An arginine stands out from the helical face of this target, a bacterial HD-GYP domain-containing protein, with hydrophobic side chains and several acidic ones nearby. The binder is a 78-residue helical miniprotein. All structures and binding effects described here are computed, and none has been measured.

Target sequence: MKGESIPVEGRIVAVADVFDALTTTRPYKQPWSAEQAIGFLRENAGSHFDPAVVETFIARRGDIMAVMEQLRD

Starting binder: RRKVSLEELINVRIVVLGLFKVKDYKKRMKFLEKLKKIKRFSRVVKKAKKIVRKAYKKGKPISKRELIKEVIKELEEE

Computed backbone of the complex, before any changes:
Amino acid sequence: MKGESIPVEGRIVAVADVFDALTTTRPYKQPWSAEQAIGFLRENAGSHFDPAVVETFIARRGDIMAVMEQLRD
Amino acid sequence: RRKVSLEELINVRIVVLGLFKVKDYKKRMKFLEKLKKIKRFSRVVKKAKKIVRKAYKKGKPISKRELIKEVIKELEEE
């Protein structure tokens, strides 16, 4: 069994899906801030998430926050 | 087939995440036009616009997951 044979696409989906779920309004759940979701990803890097993918995603926090600011009205 | 870089895959997720926080088709297309001006998202936005418009014209709403898959597929085919 090879833990490292998962394609990079699947490892990215795992990180991005968690970030999206945490920051999206859902019935009966308040969304997290981008900063809270990023903190969760960092704390769980290496166990459930590829650390390189997490760091690459977090490096894009400026773009993520800019996109979310474009949605404010 | 070309390999899509990690950064491009993240660009896809960022764009689609923002897009699906808006429900209305016209507002979604307007959002995509705003993001098109940001160079690093331009390729992803161009493909997302095409796919979303096509789905709308067919009367078949596209899901978040399907849009991501279709954009990645088009990036791989470049």

That arginine is the target's R60. The binder's first helix runs past it and across the target's I12 and A16 toward D20, while its second and third helices cover the area around the target's V67.

## Variant 1: E7N

The binder's E7, in the first helix, only grazes the target's R60. With asparagine there, predicted affinity is essentially unchanged. The backbone of N7 makes a hydrogen bond to R60, which may just offset the loss of a negative charge near the arginine. The starting design remains the current lead.

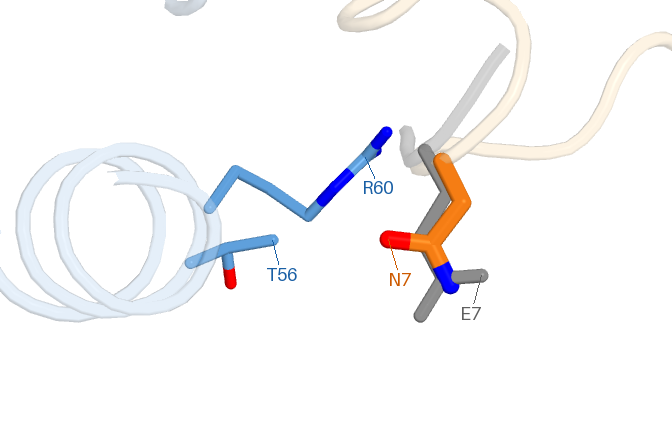
E7N beside the target's T56 and R60, with the old side chain in gray, the new one in orange and target residues in blue. Throughout, dashed lines are the polar contacts of just the one model drawn; only those that persist from model to model count as bonds in the text.

## Variant 2: K64H

K64, in the binder's fourth helix, forms a salt bridge with the target's D20. The histidine variant ranks worse and is dropped. It yields no reliable pose to inspect, but histidine is shorter than lysine and mostly neutral, so it probably cannot sustain the ion pair.

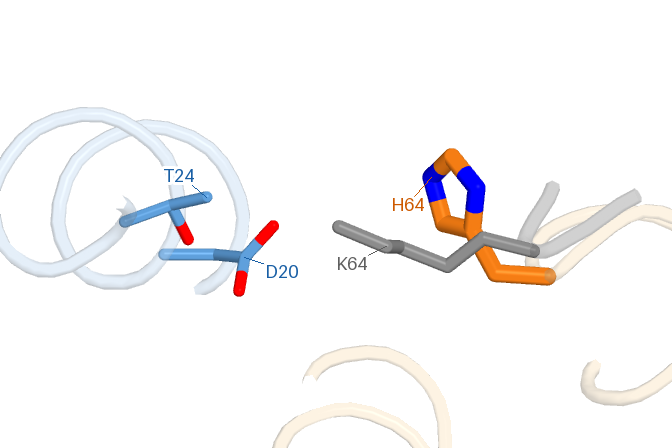
K64H with the target's D20 and T24.

## Variant 3: I10F, I14K and F41W

In the binder's first helix, I10 rests on the target's I12, T56, F57 and R60, and I14 on R60, I64 and V67. F41, in the third helix, lies against the target's D63 and V67.

Together the mutations make a poorer predicted binder, and none is kept. The pose is too uncertain to read. Lysine at 14 would put a charge among hydrophobic groups and next to R60, and the larger rings could crowd the interface, but their effects cannot be separated.

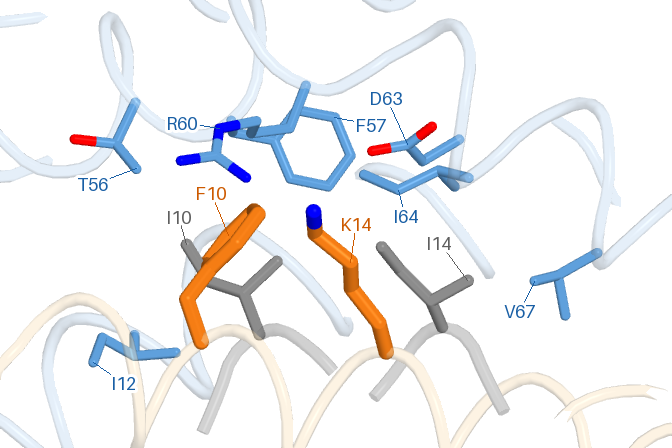
I10F and I14K with the target's I12, T56, F57, R60, D63, I64 and V67.

## Variant 4: I38M

I38 sits in a binder loop and has no lasting contact with the target. With methionine, the modelled interaction gets stronger, and this variant becomes the current lead. M38 just brushes the target's A66. Its longer, flexible side chain may extend the hydrophobic contact, though so light a touch hardly explains the gain.

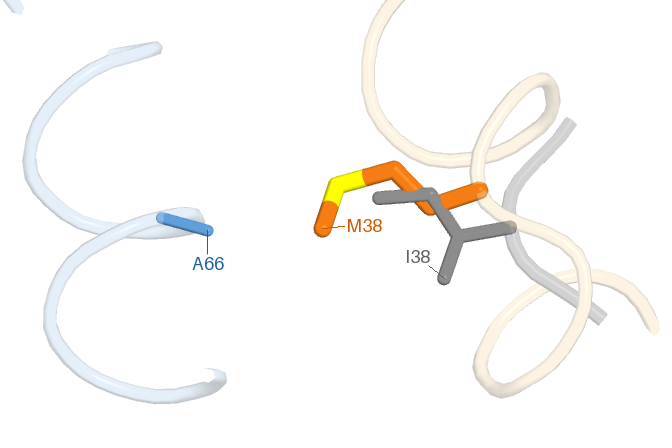
I38M near the target's A66.

## Variant 5: K64L

Leucine replaces the binder lysine that pairs with the target's D20. Predicted affinity falls, so K64 stays. L64 finds no stable contact with the target, which suggests that the salt bridge is given up for nothing in return.

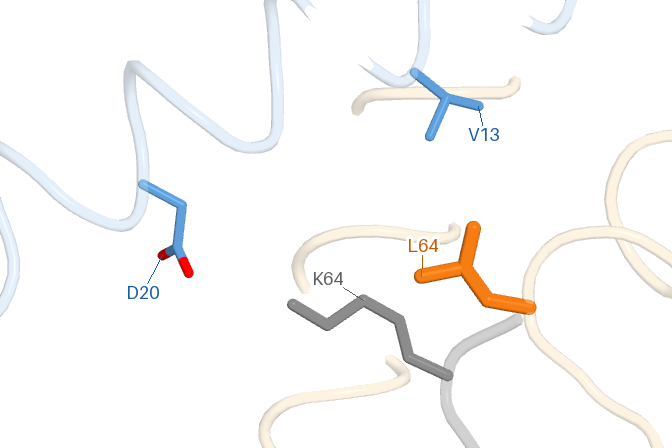
K64L with the target's V13 and D20.

## Variant 6: I10L

In the current lead, the binder's I10 lies against the target's I12, T56 and R60. Its isomer leucine ranks about level and is not adopted. L10 retains only the contact with I12, so a hydrophobic side chain of this size seems to suffice even when it sits differently.

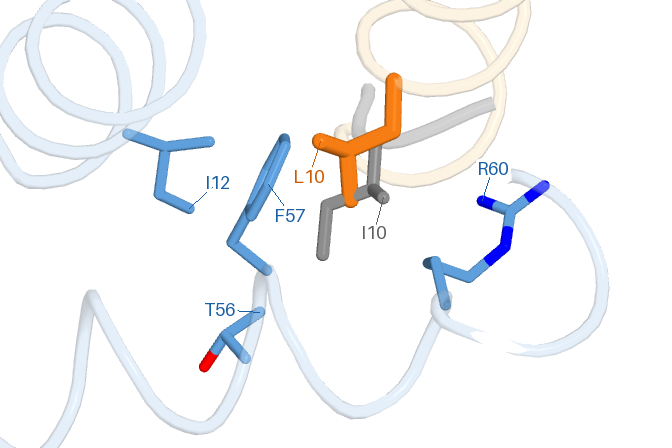
I10L with the target's I12, T56, F57 and R60.

## Variant 7: L17I

L17, in the binder's first helix, contacts the target's F19, D20 and M68. The isoleucine variant is superior by the score and takes over as the current lead. I17 keeps F19 and D20 but trades M68 for A16. Isoleucine branches closer to the backbone, which probably suits the shallow surface over that small alanine.

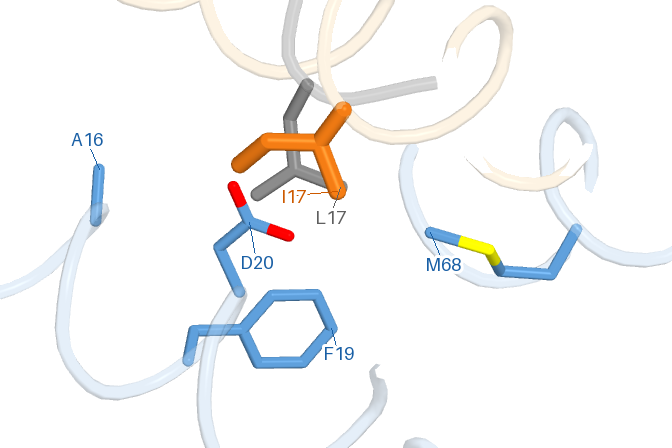
L17I with the target's A16, F19, D20 and M68.

## Variant 8: E7V

Valine replaces the binder's E7, still only in light contact with the target's R60. The modelled interaction gets weaker, and the mutation is discarded. V7 touches R60 just as faintly. The likely cost is that its side chain offers the arginine neither a charge nor a hydrogen bond acceptor.

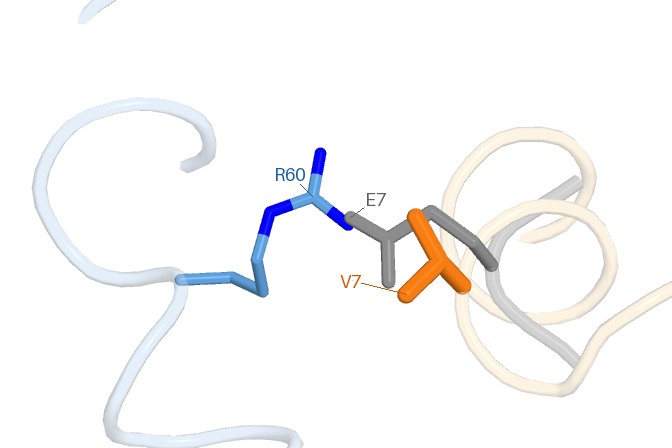
E7V beside the target's R60.

## Variant 9: E7R

The same binder glutamate, at the fringe of the target's R60, becomes arginine. This variant is inferior by the score, leaving the current lead in place. R7 brings its positive charge close to that of R60, and repulsion is the probable cause.

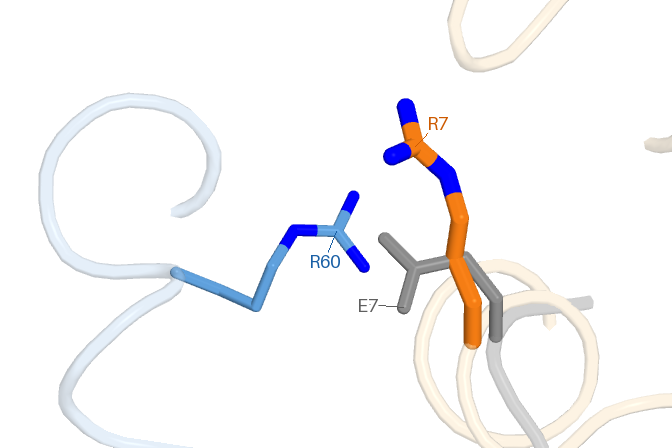
E7R beside the target's R60.

## Variant 10: I10D

The binder's I10, now nestled against the target's I12 and R60, is changed to aspartate. Predicted affinity falls sharply, and I10 is retained. No dependable pose emerges. Although an acid might seem a natural partner for R60, burying a carboxylate against I12 is probably costly, whereas leucine preserves the hydrophobic character and is tolerated.

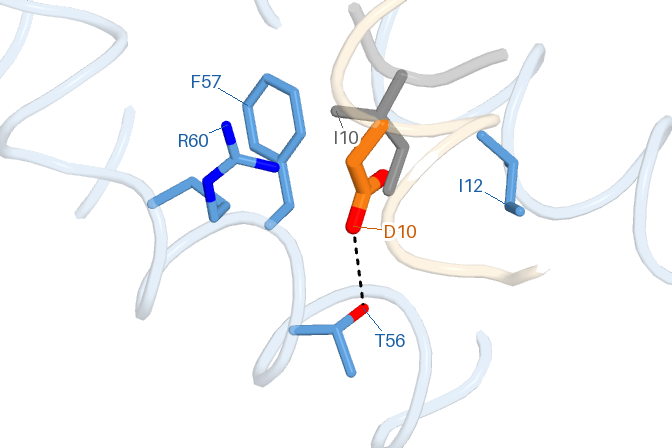
I10D with the target's I12, T56, F57 and R60.

## Variant 11: E7Q

Glutamine keeps the length of the binder's E7, which skims the target's R60, but removes its charge. The result is a better predicted binder and becomes the current lead.

Q7 hydrogen bonds to R60 through both backbone and side chain. Elsewhere, the binder's K21 gains a hydrogen bond to the backbone of the target's T23. Asparagine makes only the backbone bond to R60, so the longer reach of this amide plausibly accounts for the difference.

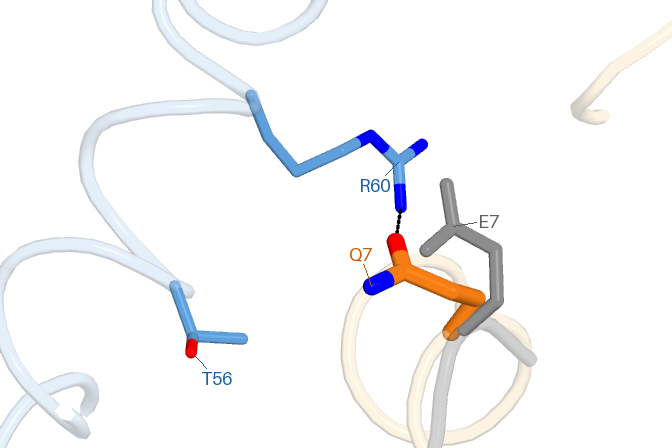
E7Q with the target's T56 and R60.

## Variant 12: K64L

This mutation returns in a lead that now carries Q7, I17 and M38, with the binder's K64 still bridging to the target's D20. It ranks far worse and is set aside.

L64 scarcely reaches D20. The binder's R65 takes over the salt bridge to the target's D17 from R13, and M38 loses contact with the target's A66. Removing the lysine appears to disturb the interface well beyond its own ion pair.

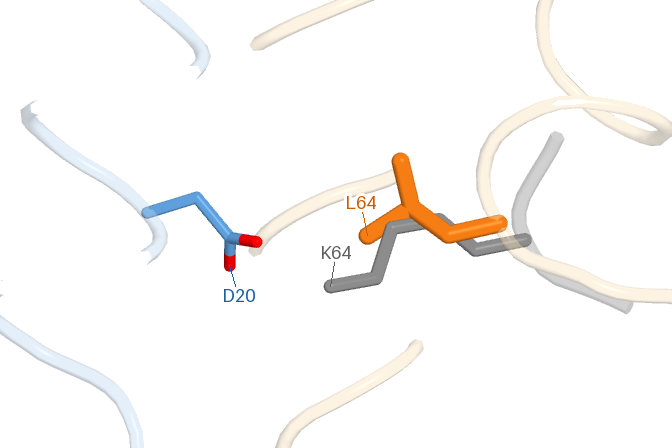
K64L beside the target's D20.

## Variant 13: L9F, N11S and L35I

In the binder's first helix, L9 touches the target's E9, and N11 hydrogen bonds to R60. L35, in the second helix, lies on the target's V67 and Q70. Predicted affinity rises with the three mutations, and all are carried into the current lead.

F9 spreads across the target's E9, I12 and V13, while S11 and I35 keep their predecessors' partners. The binder's M38 gains contact with Q70, but K21 and K34 lose hydrogen bonds to the backbone of the target's T23 and Q70, respectively. The ring's broader coverage is a plausible source of the gain, though no variant tests it alone.

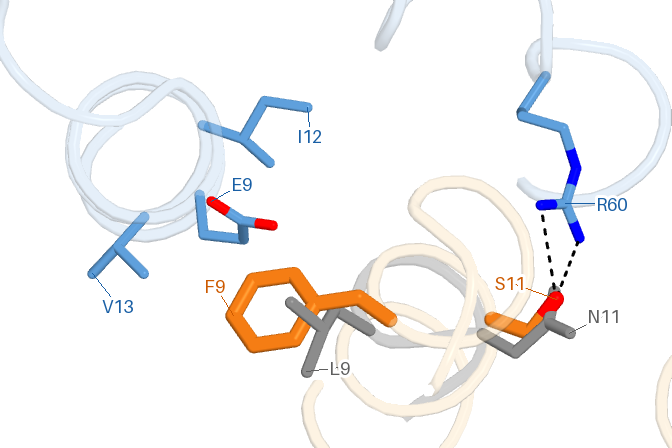
L9F and N11S with the target's E9, I12, V13 and R60.

## Variant 14: F9M, K34R and K64L

The binder's F9 covers the target's E9, I12 and V13. K34, in the second helix, leans on the target's Q70 and pairs with D73, while K64 pairs with D20. With all three replaced, the modelled interaction gets much weaker, and the current lead stands.

M9 touches only E9, and L64 hardly meets D20. R34 stays on Q70 and hydrogen bonds to the backbone of Q70 and R72, but it gives up D73 and nears the positive charge of R72. The binder's R13 again loses D17, and L6 and I10 shift their contacts slightly. K64L is harmful alone and could explain the drop, so the other two mutations cannot be judged.

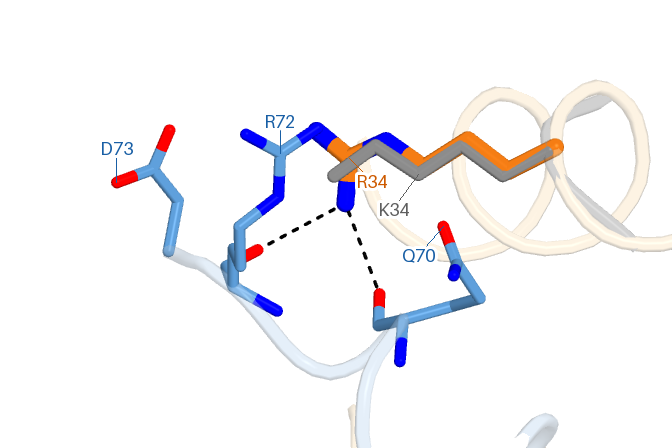
K34R with the target's Q70, R72 and D73.

## Variant 15: I17L

The binder's I17, lying on the target's A16, F19 and D20, reverts to leucine. The reversion ranks worse, so isoleucine stays. L17 loses A16, and the binder's K21 loses a hydrogen bond to the backbone of D20. This agrees with the forward mutation and supports the inference that early branching fits here.

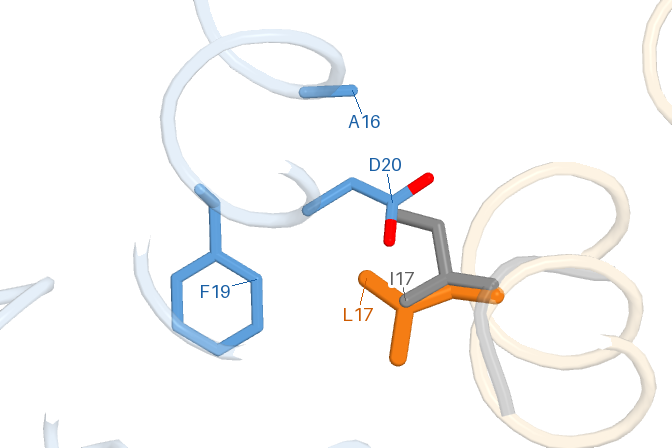
I17L with the target's A16, F19 and D20.

## Variant 16: K30R

K30, in the binder's second helix, makes no consistent contact with the target. Arginine leaves the modelled interaction about as strong as before and is not kept. R30 only glances off the target's D73, probably too loosely to matter.

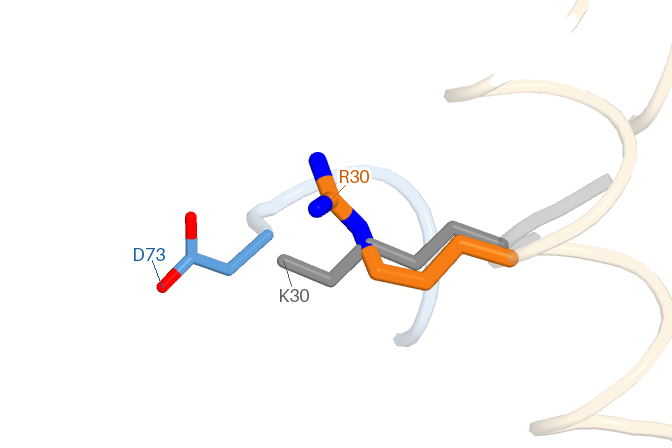
K30R near the target's D73.

## What the predictions favor

The best design overall is variant 13, which carries E7Q, L9F, N11S, L17I, L35I and I38M. It ranks far better than the start, and its interface is modelled with confidence.

Final binder: RRKVSLQEFISVRIVVIGLFKVKDYKKRMKFLEKIKKMKRFSRVVKKAKKIVRKAYKKGKPISKRELIKEVIKELEEE

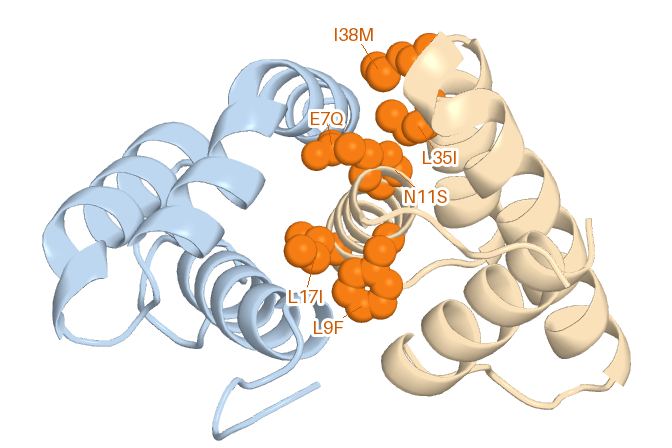
The final complex, with the target in pale blue, the binder in pale orange and side chains that differ from the start as orange spheres.

The predictions favor a hydrophobic face along the binder's first helix: isoleucine or leucine at 10 against the target's I12, and isoleucine over leucine at 17 against A16 and F19. F9 covers the target's I12 and V13, though its support comes only from combined mutations. The binder's I14, F31, I35 and F41 surround the target's V67, an arrangement not tested residue by residue, and methionine at 38 is preferred to isoleucine beside A66 and Q70.

Around this core, the target's R60 is best served by neutral hydrogen bond partners, with glutamine at binder position 7 and serine or asparagine at 11. The target's acids meet positive binder side chains: D17 with R13, D20 with K21 and K64, D63 with R40, and D73 with K34. Of these, K64 has the clearest support. The predictions argue against histidine or leucine at 64, valine or arginine at 7, and above all an acid at 10.